The target was a DUF1877 family protein from Paenibacillaceae.

Target sequence: MGMIGIYLAVHKEQIEQLAQGELLMEDMALDAFESLDIDKAWQAIHYVLCEDIHNGAPPMGYVVPMLDDQGLEFSEFGSFYLNHEQVIEASIAISAISEAAFRERYSLADLVENAVYPVVSDEDEQEFFDYLYANFVEIGRFYSKAATEGNGIIFYVS

Starting minibinder sequence: SEEHRREVREIIRLLKALAPEMSPEDYRALFEEIMEALEDEGFDDEYHHQVRFIYQMYHGRMQ

Co-folded model of the target and the binder:
């Protein structure tokens, strides 16, 4: 019950086919792809990195990708792709962000004020930080592997 | 509830379909009416977030 962010590692040729409309996500066996589930953390992580819930400037906007010009027709809450080169850029950028740097960007008050999912008004600041950062670390591992294996990425909310 | 889930799905489809047909001001007014109705009908906070996310995504594209 909730909006779950899911990454799929997809070979770069299939990403090109999706981008060109030659392949539809509905025709893919999604369980055959390596995946990462970051639970409800996706919007808050994007906000911490980009100070916005939508789009985002490269390369931080590639970390939880919701770019208007890279959308796919799938899921009720949106689907987006990154090509292999964008995954490489994002992987490098993620590896450069220390826990201290992530914490410096983090503001629970800003998240509450801007109604960023899934934060609630009485959220525990340390617990929510730990939740976001643990998922951010997992994203970095996923992107590094995808970059090494010649993959692009699909991100979708389910 | 199952009924609330189905209603939110229809609200989301409506917001998507109407975005290209409305001014940003009218779209925001529609969104605010929907959010008030969700509160009045006792919808779970999760559904409030779902509707808000769809609104924010499509309203942002009107820029």
């Amino acid at each position: 019950m909730g909006m779950i962010g899911i990454y799929l590692a997809v070979h770069k040729e299939q990403i090109e086919q999706l981008a060109q409309g030659e392949l539809l996500m509905e025709d893919m066996a999604l369980d055959a792809f390596e995946s990462l589930d970051i639970d409800k953390a996706w919007q808050a992580i994007h906000y911490v990195l980009c100070e916005d819930i939508h789009n985002g400037a490269p390369p931080m906007g590639y970390v939880v990708p919701m770019l208007d010009d890279q959308g796919l027709e799938f899921s009720e809450f949106g689907s987006f792709y990154l090509n292999h080169e964008q995954v490489i850029e994002a992987s490098i950028a993620i590896s450069a962000i220390s826990e201290a740097a992530f914490r410096e960007r983090y503001s629970l008050a800003d998240l509450v004020e801007n109604a960023v999912y899934p934060v609630v008004s009485d959220e525990d600041e340390q617990e929510f930080f730990d939740y976001l950062y643990a998922n951010f670390v997992e994203i970095g591992r996923f992107y590094s592997k995808a970059a090494t294996e010649g993959n692009g990425i699909i991100f979708y909310v389910s | 509830s199952e009924e609330h889930r189905r209603e939110v799905r229809e609200i989301i489809r409506l917001l998507k379909a109407l975005a290209p047909e409305m001014s940003p001001e009218d779209y925001r007014a529609l969104f605010e009416e929907i959010m008030e109705a969700l509160e009045d009908e006792g919808f779970d906070d999760e559904y409030h977030h779902q509707v808000r996310f769809i609104y924010q995504m499509y309203h942002g594209r009107m820029q």

All structures and changes in binding described here were computed, and none was measured.

## Variant 1: I12->Y + Q50->H

The binder substitutions I12->Y + Q50->H, in helices 1 and 3, were predicted to be very harmful relative to the starting design, which remained the baseline. Both original side chains had rested against target F77, and Q50 also against target M3. The variant could not be placed reliably on the target, and the effects of the two substitutions could not be separated.

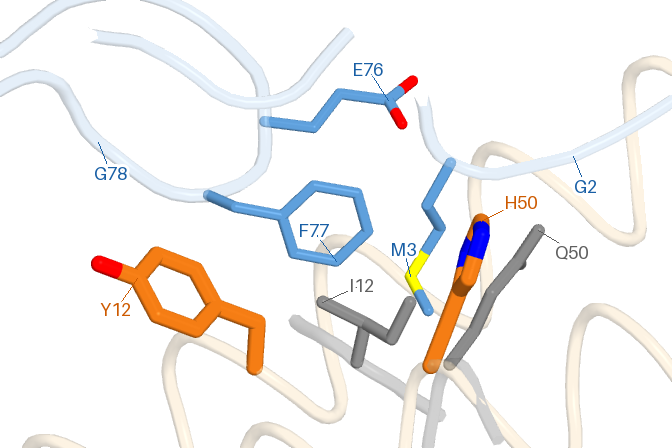
Binder I12->Y + Q50->H near target M3, E76 and F77, with old side chains in gray, new ones in orange and target residues in blue. Only one of the repeated predictions is pictured each time, with dashes for its possible hydrogen bonds; the description keeps to bonds found in a majority of the models.

## Variant 2: E46->Y + F53->E

E46->Y + F53->E, both in helix 3, came out far behind in the prediction. Binder E46 had formed a salt bridge with target K40 and hydrogen bonds with target Y117 and the M3 backbone. Binder F53 had sat among target M3, W42, M66 and F77. No dependable complex emerged, which could reflect the loss of polar bonds, a charge in a hydrophobic site, or both.

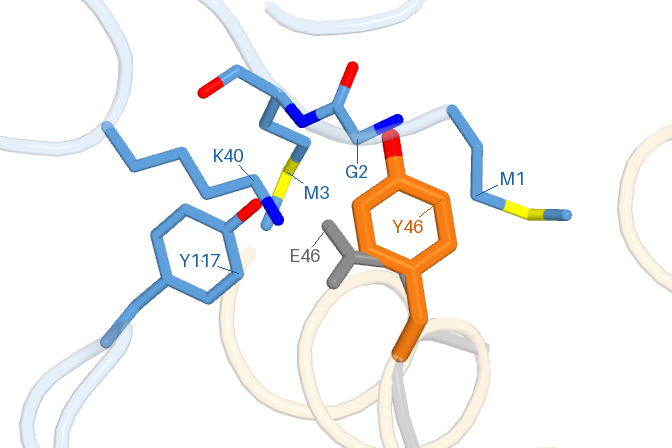
Binder E46->Y, superimposed on the earlier design's pose, with target M3, K40 and Y117.

## Variant 3: I12->Q

In helix 1, I12->Q was predicted to be harmful. Isoleucine had offered a nonpolar surface to the ring of target F77, whereas with glutamine the binder's placement became uncertain. A polar amide was probably a poorer partner for that ring.

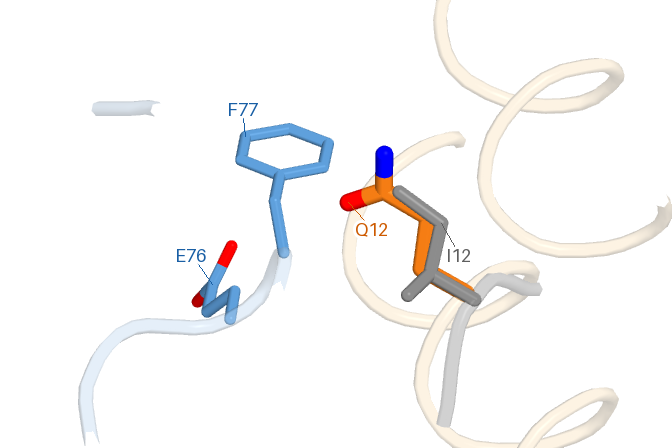
Binder I12->Q beside target E76 and F77.

## Variant 4: H49->I

The helix 3 substitution H49->I fell far behind the baseline in the prediction. Histidine had lain against target Y117, and the isoleucine variant had no well-defined binding mode. A side chain that branches close to the backbone may have fitted this site less well than a flat ring.

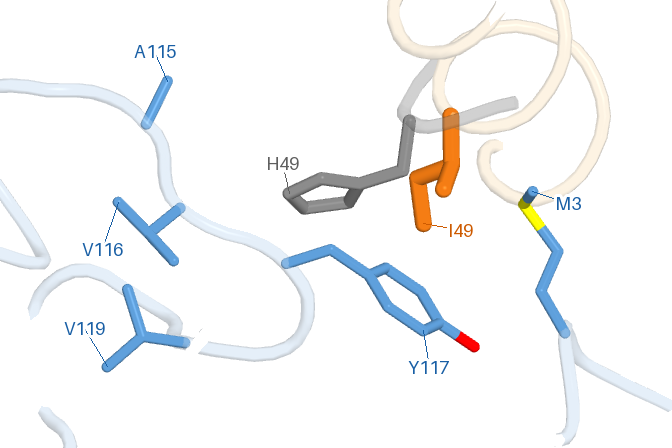
Binder H49->I with target A115, V116 and Y117.

## Variant 5: G60->S

G60->S, near the end of helix 3, was predicted to be helpful and became the new baseline. Glycine had only grazed target H54, while serine formed a hydrogen bond with target D68. Adding a small donor beside a carboxylate apparently outweighed the loss of contact between binder R52 and target A115.

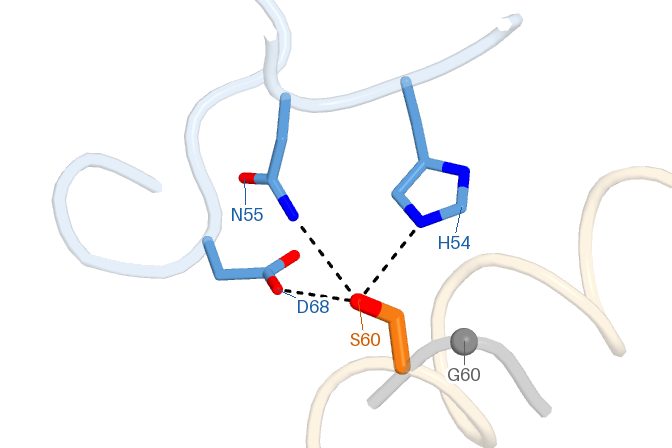
Binder G60->S near target H54, N55 and D68.

## Variant 6: E46->T

On the new baseline, E46->T in helix 3 came out behind in the prediction. The glutamate had contacted target M1, G2 and Y117, with hydrogen bonds to Y117 and the M3 backbone. Threonine merely brushed target M1 and G2, and was probably too short to reach either bonding partner.

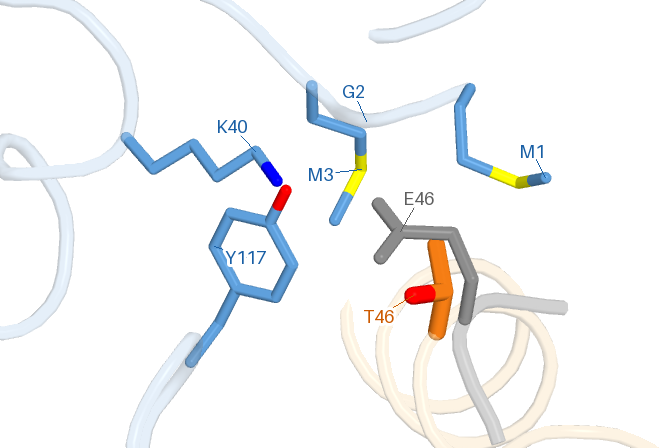
Binder E46->T with target M1, G2, M3 and Y117.

## Variant 7: E46->Q

E46->Q, at the same position, was predicted to be harmful. Although glutamine matches glutamate in length, it lost the hydrogen bonds to target M3 and Y117 and kept only marginal contact with target M1 and G2. This suggested that the charged carboxylate mattered as well as reach.

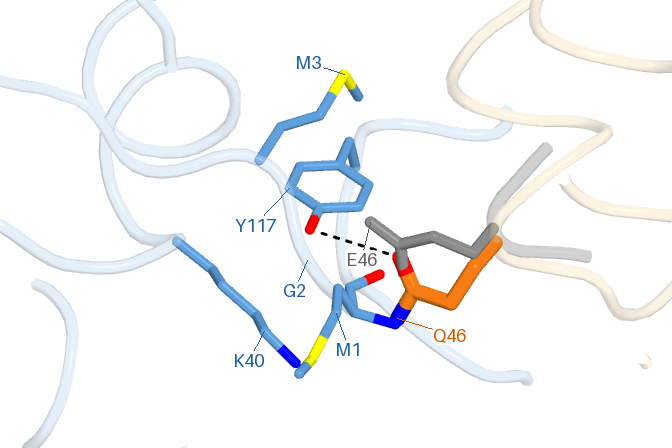
Binder E46->Q with target M1, G2, M3 and Y117.

## Variant 8: Q50->I

The prediction placed Q50->I, in helix 3, behind the baseline. Isoleucine retained the glutamine's contacts with target M3 and F77 and added target M1, but binder K16 lost its hydrogen bond to the backbone of target E76. The branched side chain may have shifted the binder enough to loosen helix 1 from the target.

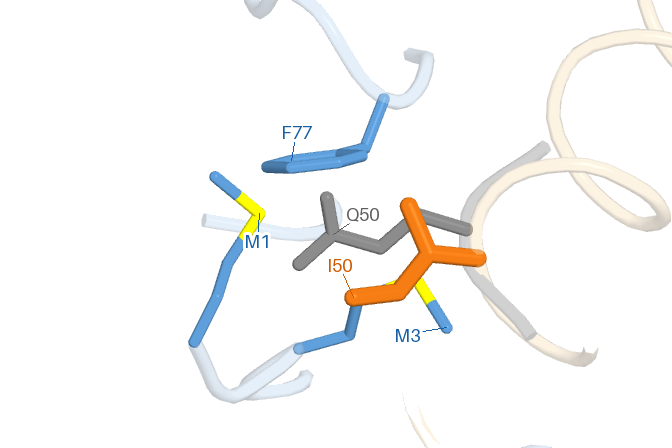
Binder Q50->I among target M1, M3 and F77.

## Variant 9: M57->F

M57->F, further along helix 3, was predicted to be very harmful. Methionine had leaned on target F80, and the variant gave no trustworthy arrangement of the two proteins. A rigid ring may not have fitted where a flexible chain could adapt.

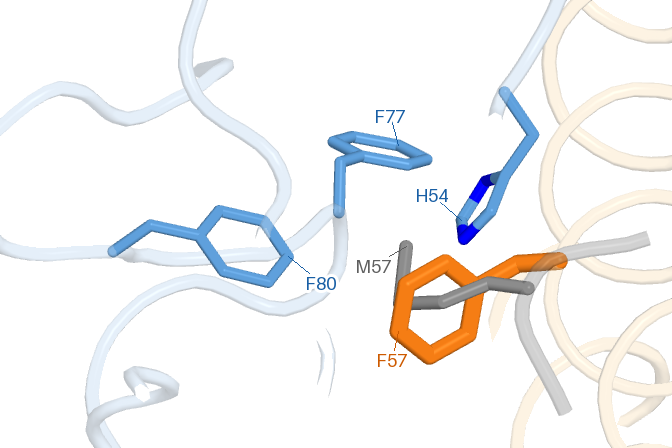
Binder M57->F near target H54, F77 and F80.

## Variant 10: I12->R + R61->H

Together, I12->R + R61->H, in helices 1 and 3, came out behind in the prediction. Binder R12 stayed against target F77 and gained a salt bridge to target E76, while binder H61 touched target D68 without the former salt bridge. The hydrogen bonds from binder K16 to target E76 and binder S60 to target D68 also disappeared. These losses seemingly outweighed the new charge pair, though neither substitution could be blamed alone.

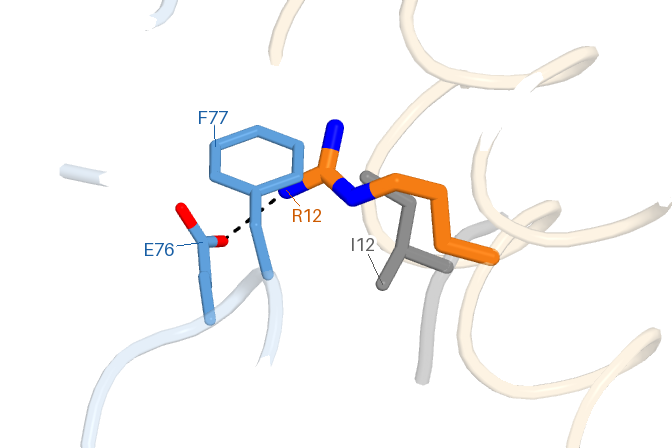
Binder I12->R beside target E76 and F77.

## Variant 11: E33->R + H49->M

E33->R + H49->M, in helices 2 and 3, was predicted to be harmless but offered no gain and was not kept. Binder position 33 had no persistent target contact with either residue. Binder M49 preserved the contact with target Y117 and extended to P118, while binder S60 lost its hydrogen bond to target D68. The gain and loss may have cancelled.

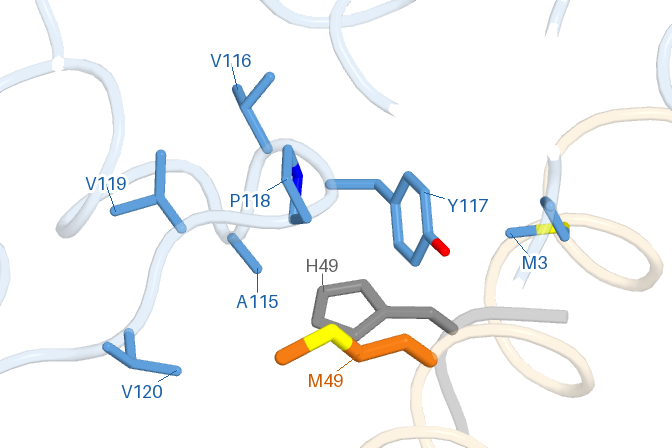
Binder H49->M with target V116, Y117 and P118.

## Variant 12: R61->Y

R61->Y, at the end of helix 3, came out about level in the prediction, leaving the baseline unchanged. Tyrosine remained against target D68 but could not reproduce the arginine's salt bridge. A positive charge therefore appeared dispensable here.

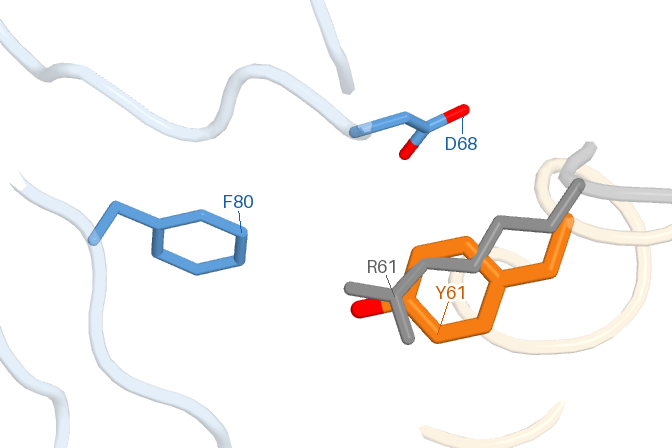
Binder R61->Y near target D68 and F80.

## Variant 13: E46->D

In helix 3, E46->D was predicted to be harmful. Aspartate retained only the contact with target M1, giving up those with target G2, M3 and Y117. Because it carries the same charge on a chain one carbon shorter, the result implied that the carboxylate needed glutamate's full reach.

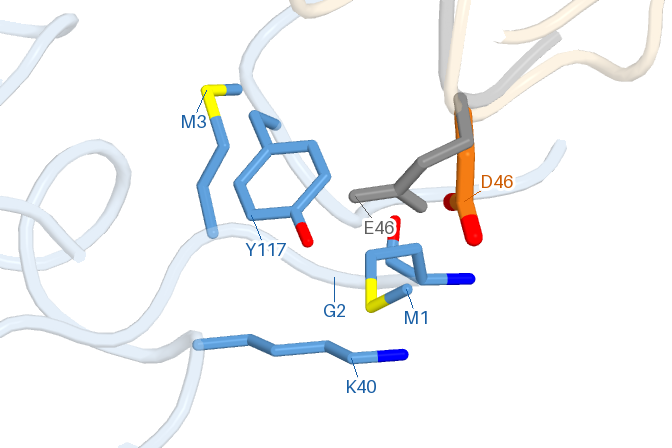
Binder E46->D with target M1, M3, K40 and Y117.

## Variant 14: I12->Y

On its own, I12->Y in helix 1 came out far behind in the prediction. Where isoleucine had fitted against target F77, tyrosine left the complex poorly defined, perhaps because its ring was too bulky. This substitution could have sufficed to explain variant 1, leaving the effect of Q50->H unknown.

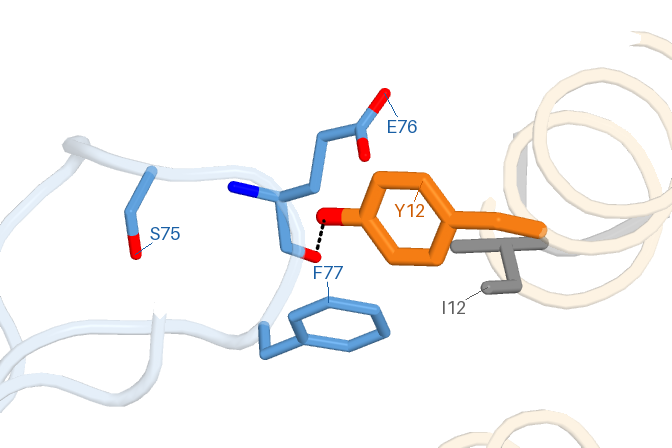
Binder I12->Y beside target S75, E76 and F77.

## Variant 15: H49->F

The helix 3 substitution H49->F came out ahead in the prediction and joined G60->S in the baseline. Histidine had contacted only target Y117, whereas phenylalanine spread across target A115, Y117 and P118. Binder M57 also gained contact with target G78. A flat, nonpolar ring plausibly covered this patch better than polar histidine, branched isoleucine or flexible methionine.

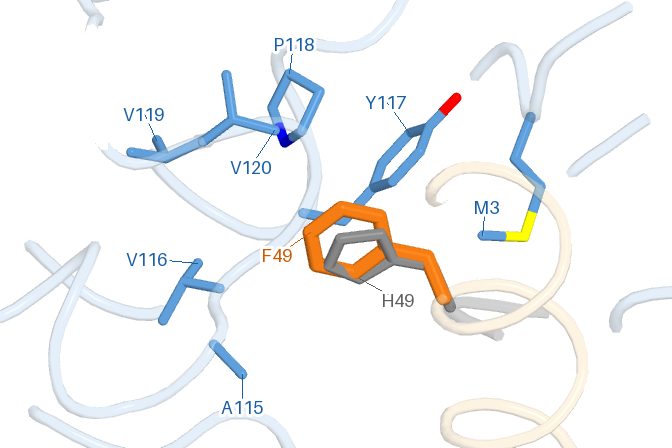
Binder H49->F with target A115, Y117 and P118.

## Variant 16: F53->M + Q56->M

F53->M + Q56->M, in the middle of helix 3, was predicted to be very harmful. Binder F53 had nestled among target M3, W42, M66 and F77, and binder Q56 had rested on target I53. No reliable binding geometry remained. Methionine may have filled the aromatic residue's site poorly, but neither substitution was tested alone.

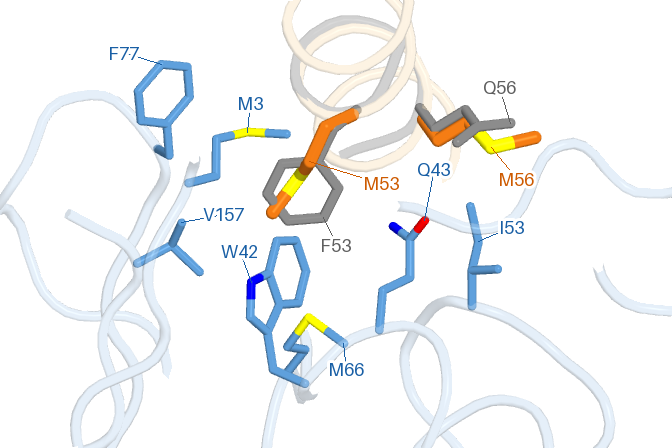
Binder F53->M + Q56->M with target M3, W42, I53, M66 and F77.

## Variant 17: E46->Q

Repeated on the baseline containing F49, E46->Q in helix 3 fell far behind in the prediction. Glutamate had still been hydrogen bonded to target Y117 and the M3 backbone, and with glutamine the binder could not be positioned with confidence. This again pointed to the carboxylate, although the contacts did not explain why the penalty exceeded that in variant 7.

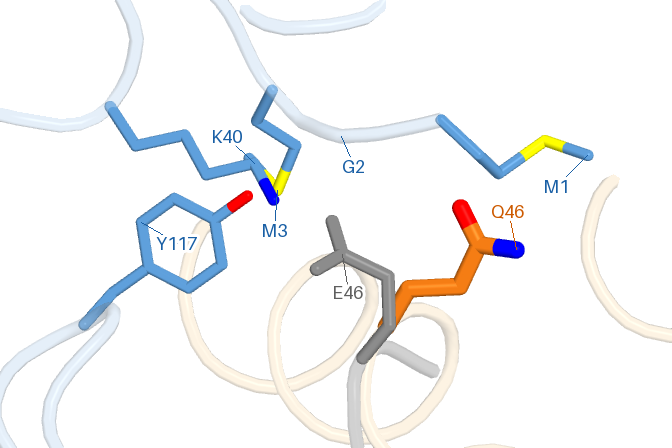
Binder E46->Q near target M3, K40 and Y117.

## Variant 18: I54->L

I54->L, in helix 3, was predicted to be harmless, with no clear benefit, and was not carried forward. Both isomers lay against target F77. Binder K16 exchanged its hydrogen bond to the target E76 backbone for a salt bridge with target E73, while binder I12 and M57 gained contacts with target E76 and F80, respectively. The two arrangements appeared roughly equivalent.

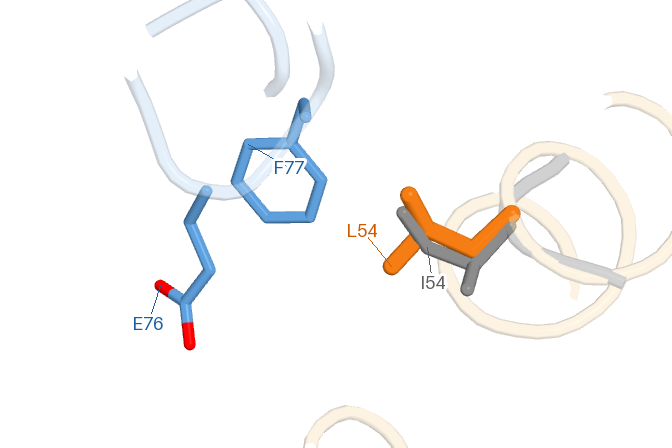
Binder I54->L beside target E76 and F77.

## Variant 19: H48->K + R61->Y

H48->K + R61->Y, both in helix 3, was predicted to be helpful, and the pair entered the baseline. Neither histidine nor lysine at binder position 48 made lasting contact with the target. Binder Y61 lay against target D68 as R61 had, the arginine having already lost its salt bridge. The contacts did not explain the gain. R61->Y alone had been neutral on an earlier baseline and H48->K was never isolated, so neither could be credited individually.

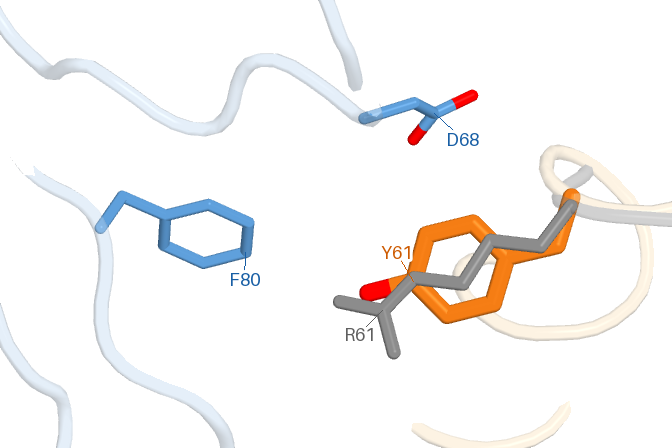
Binder R61->Y with target D68 and F80.

## Final design

The best design carried H48->K + H49->F + G60->S + R61->Y. It came out far ahead of the starting design in the prediction, with a confidently modelled interface.

Final minibinder sequence: SEEHRREVREIIRLLKALAPEMSPEDYRALFEEIMEALEDEGFDDEYKFQVRFIYQMYHSYMQ

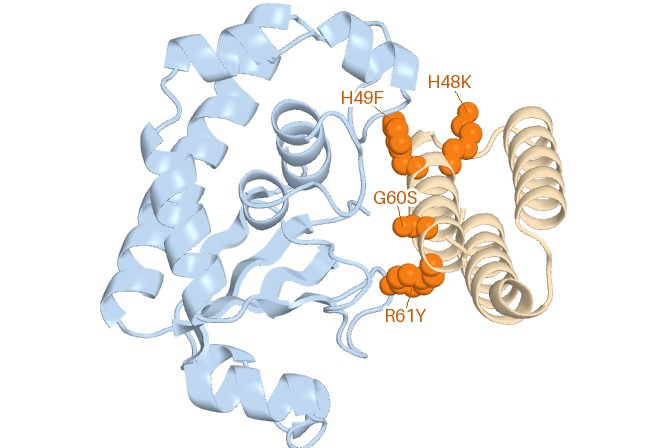
The whole final complex, with the target in pale blue, the binder in pale orange and side chains that differ from the start as orange spheres.

## What the predictions favored

The predictions favored an interface carried by binder helix 3, with a hydrophobic center and polar bonds at either end. At the center, binder F53 sat among target M3, W42, M66 and F77, while binder I12, Q50 and I54 also gathered around target F77. Isoleucine was preferred at position 12 and glutamine at 50, and either isoleucine or leucine served at 54. Phenylalanine was the best residue tried at binder position 49, against target Y117 and P118.

At one end, binder position 46 appeared to need both the charge and the length of glutamate, which bonded to target K40 and Y117 in the final model. At the other, the predictions favored a small hydroxyl at binder position 60, where serine hydrogen bonded to target N55 and D68. Binder position 61 accepted arginine or tyrosine, with tyrosine coming out ahead when paired with binder K48.

The predictions argued against glutamine or tyrosine at binder position 12, shorter or uncharged residues at 46, isoleucine at 49 or 50, and phenylalanine at 57. They also supported keeping binder F53, although it was only ever replaced alongside another substitution.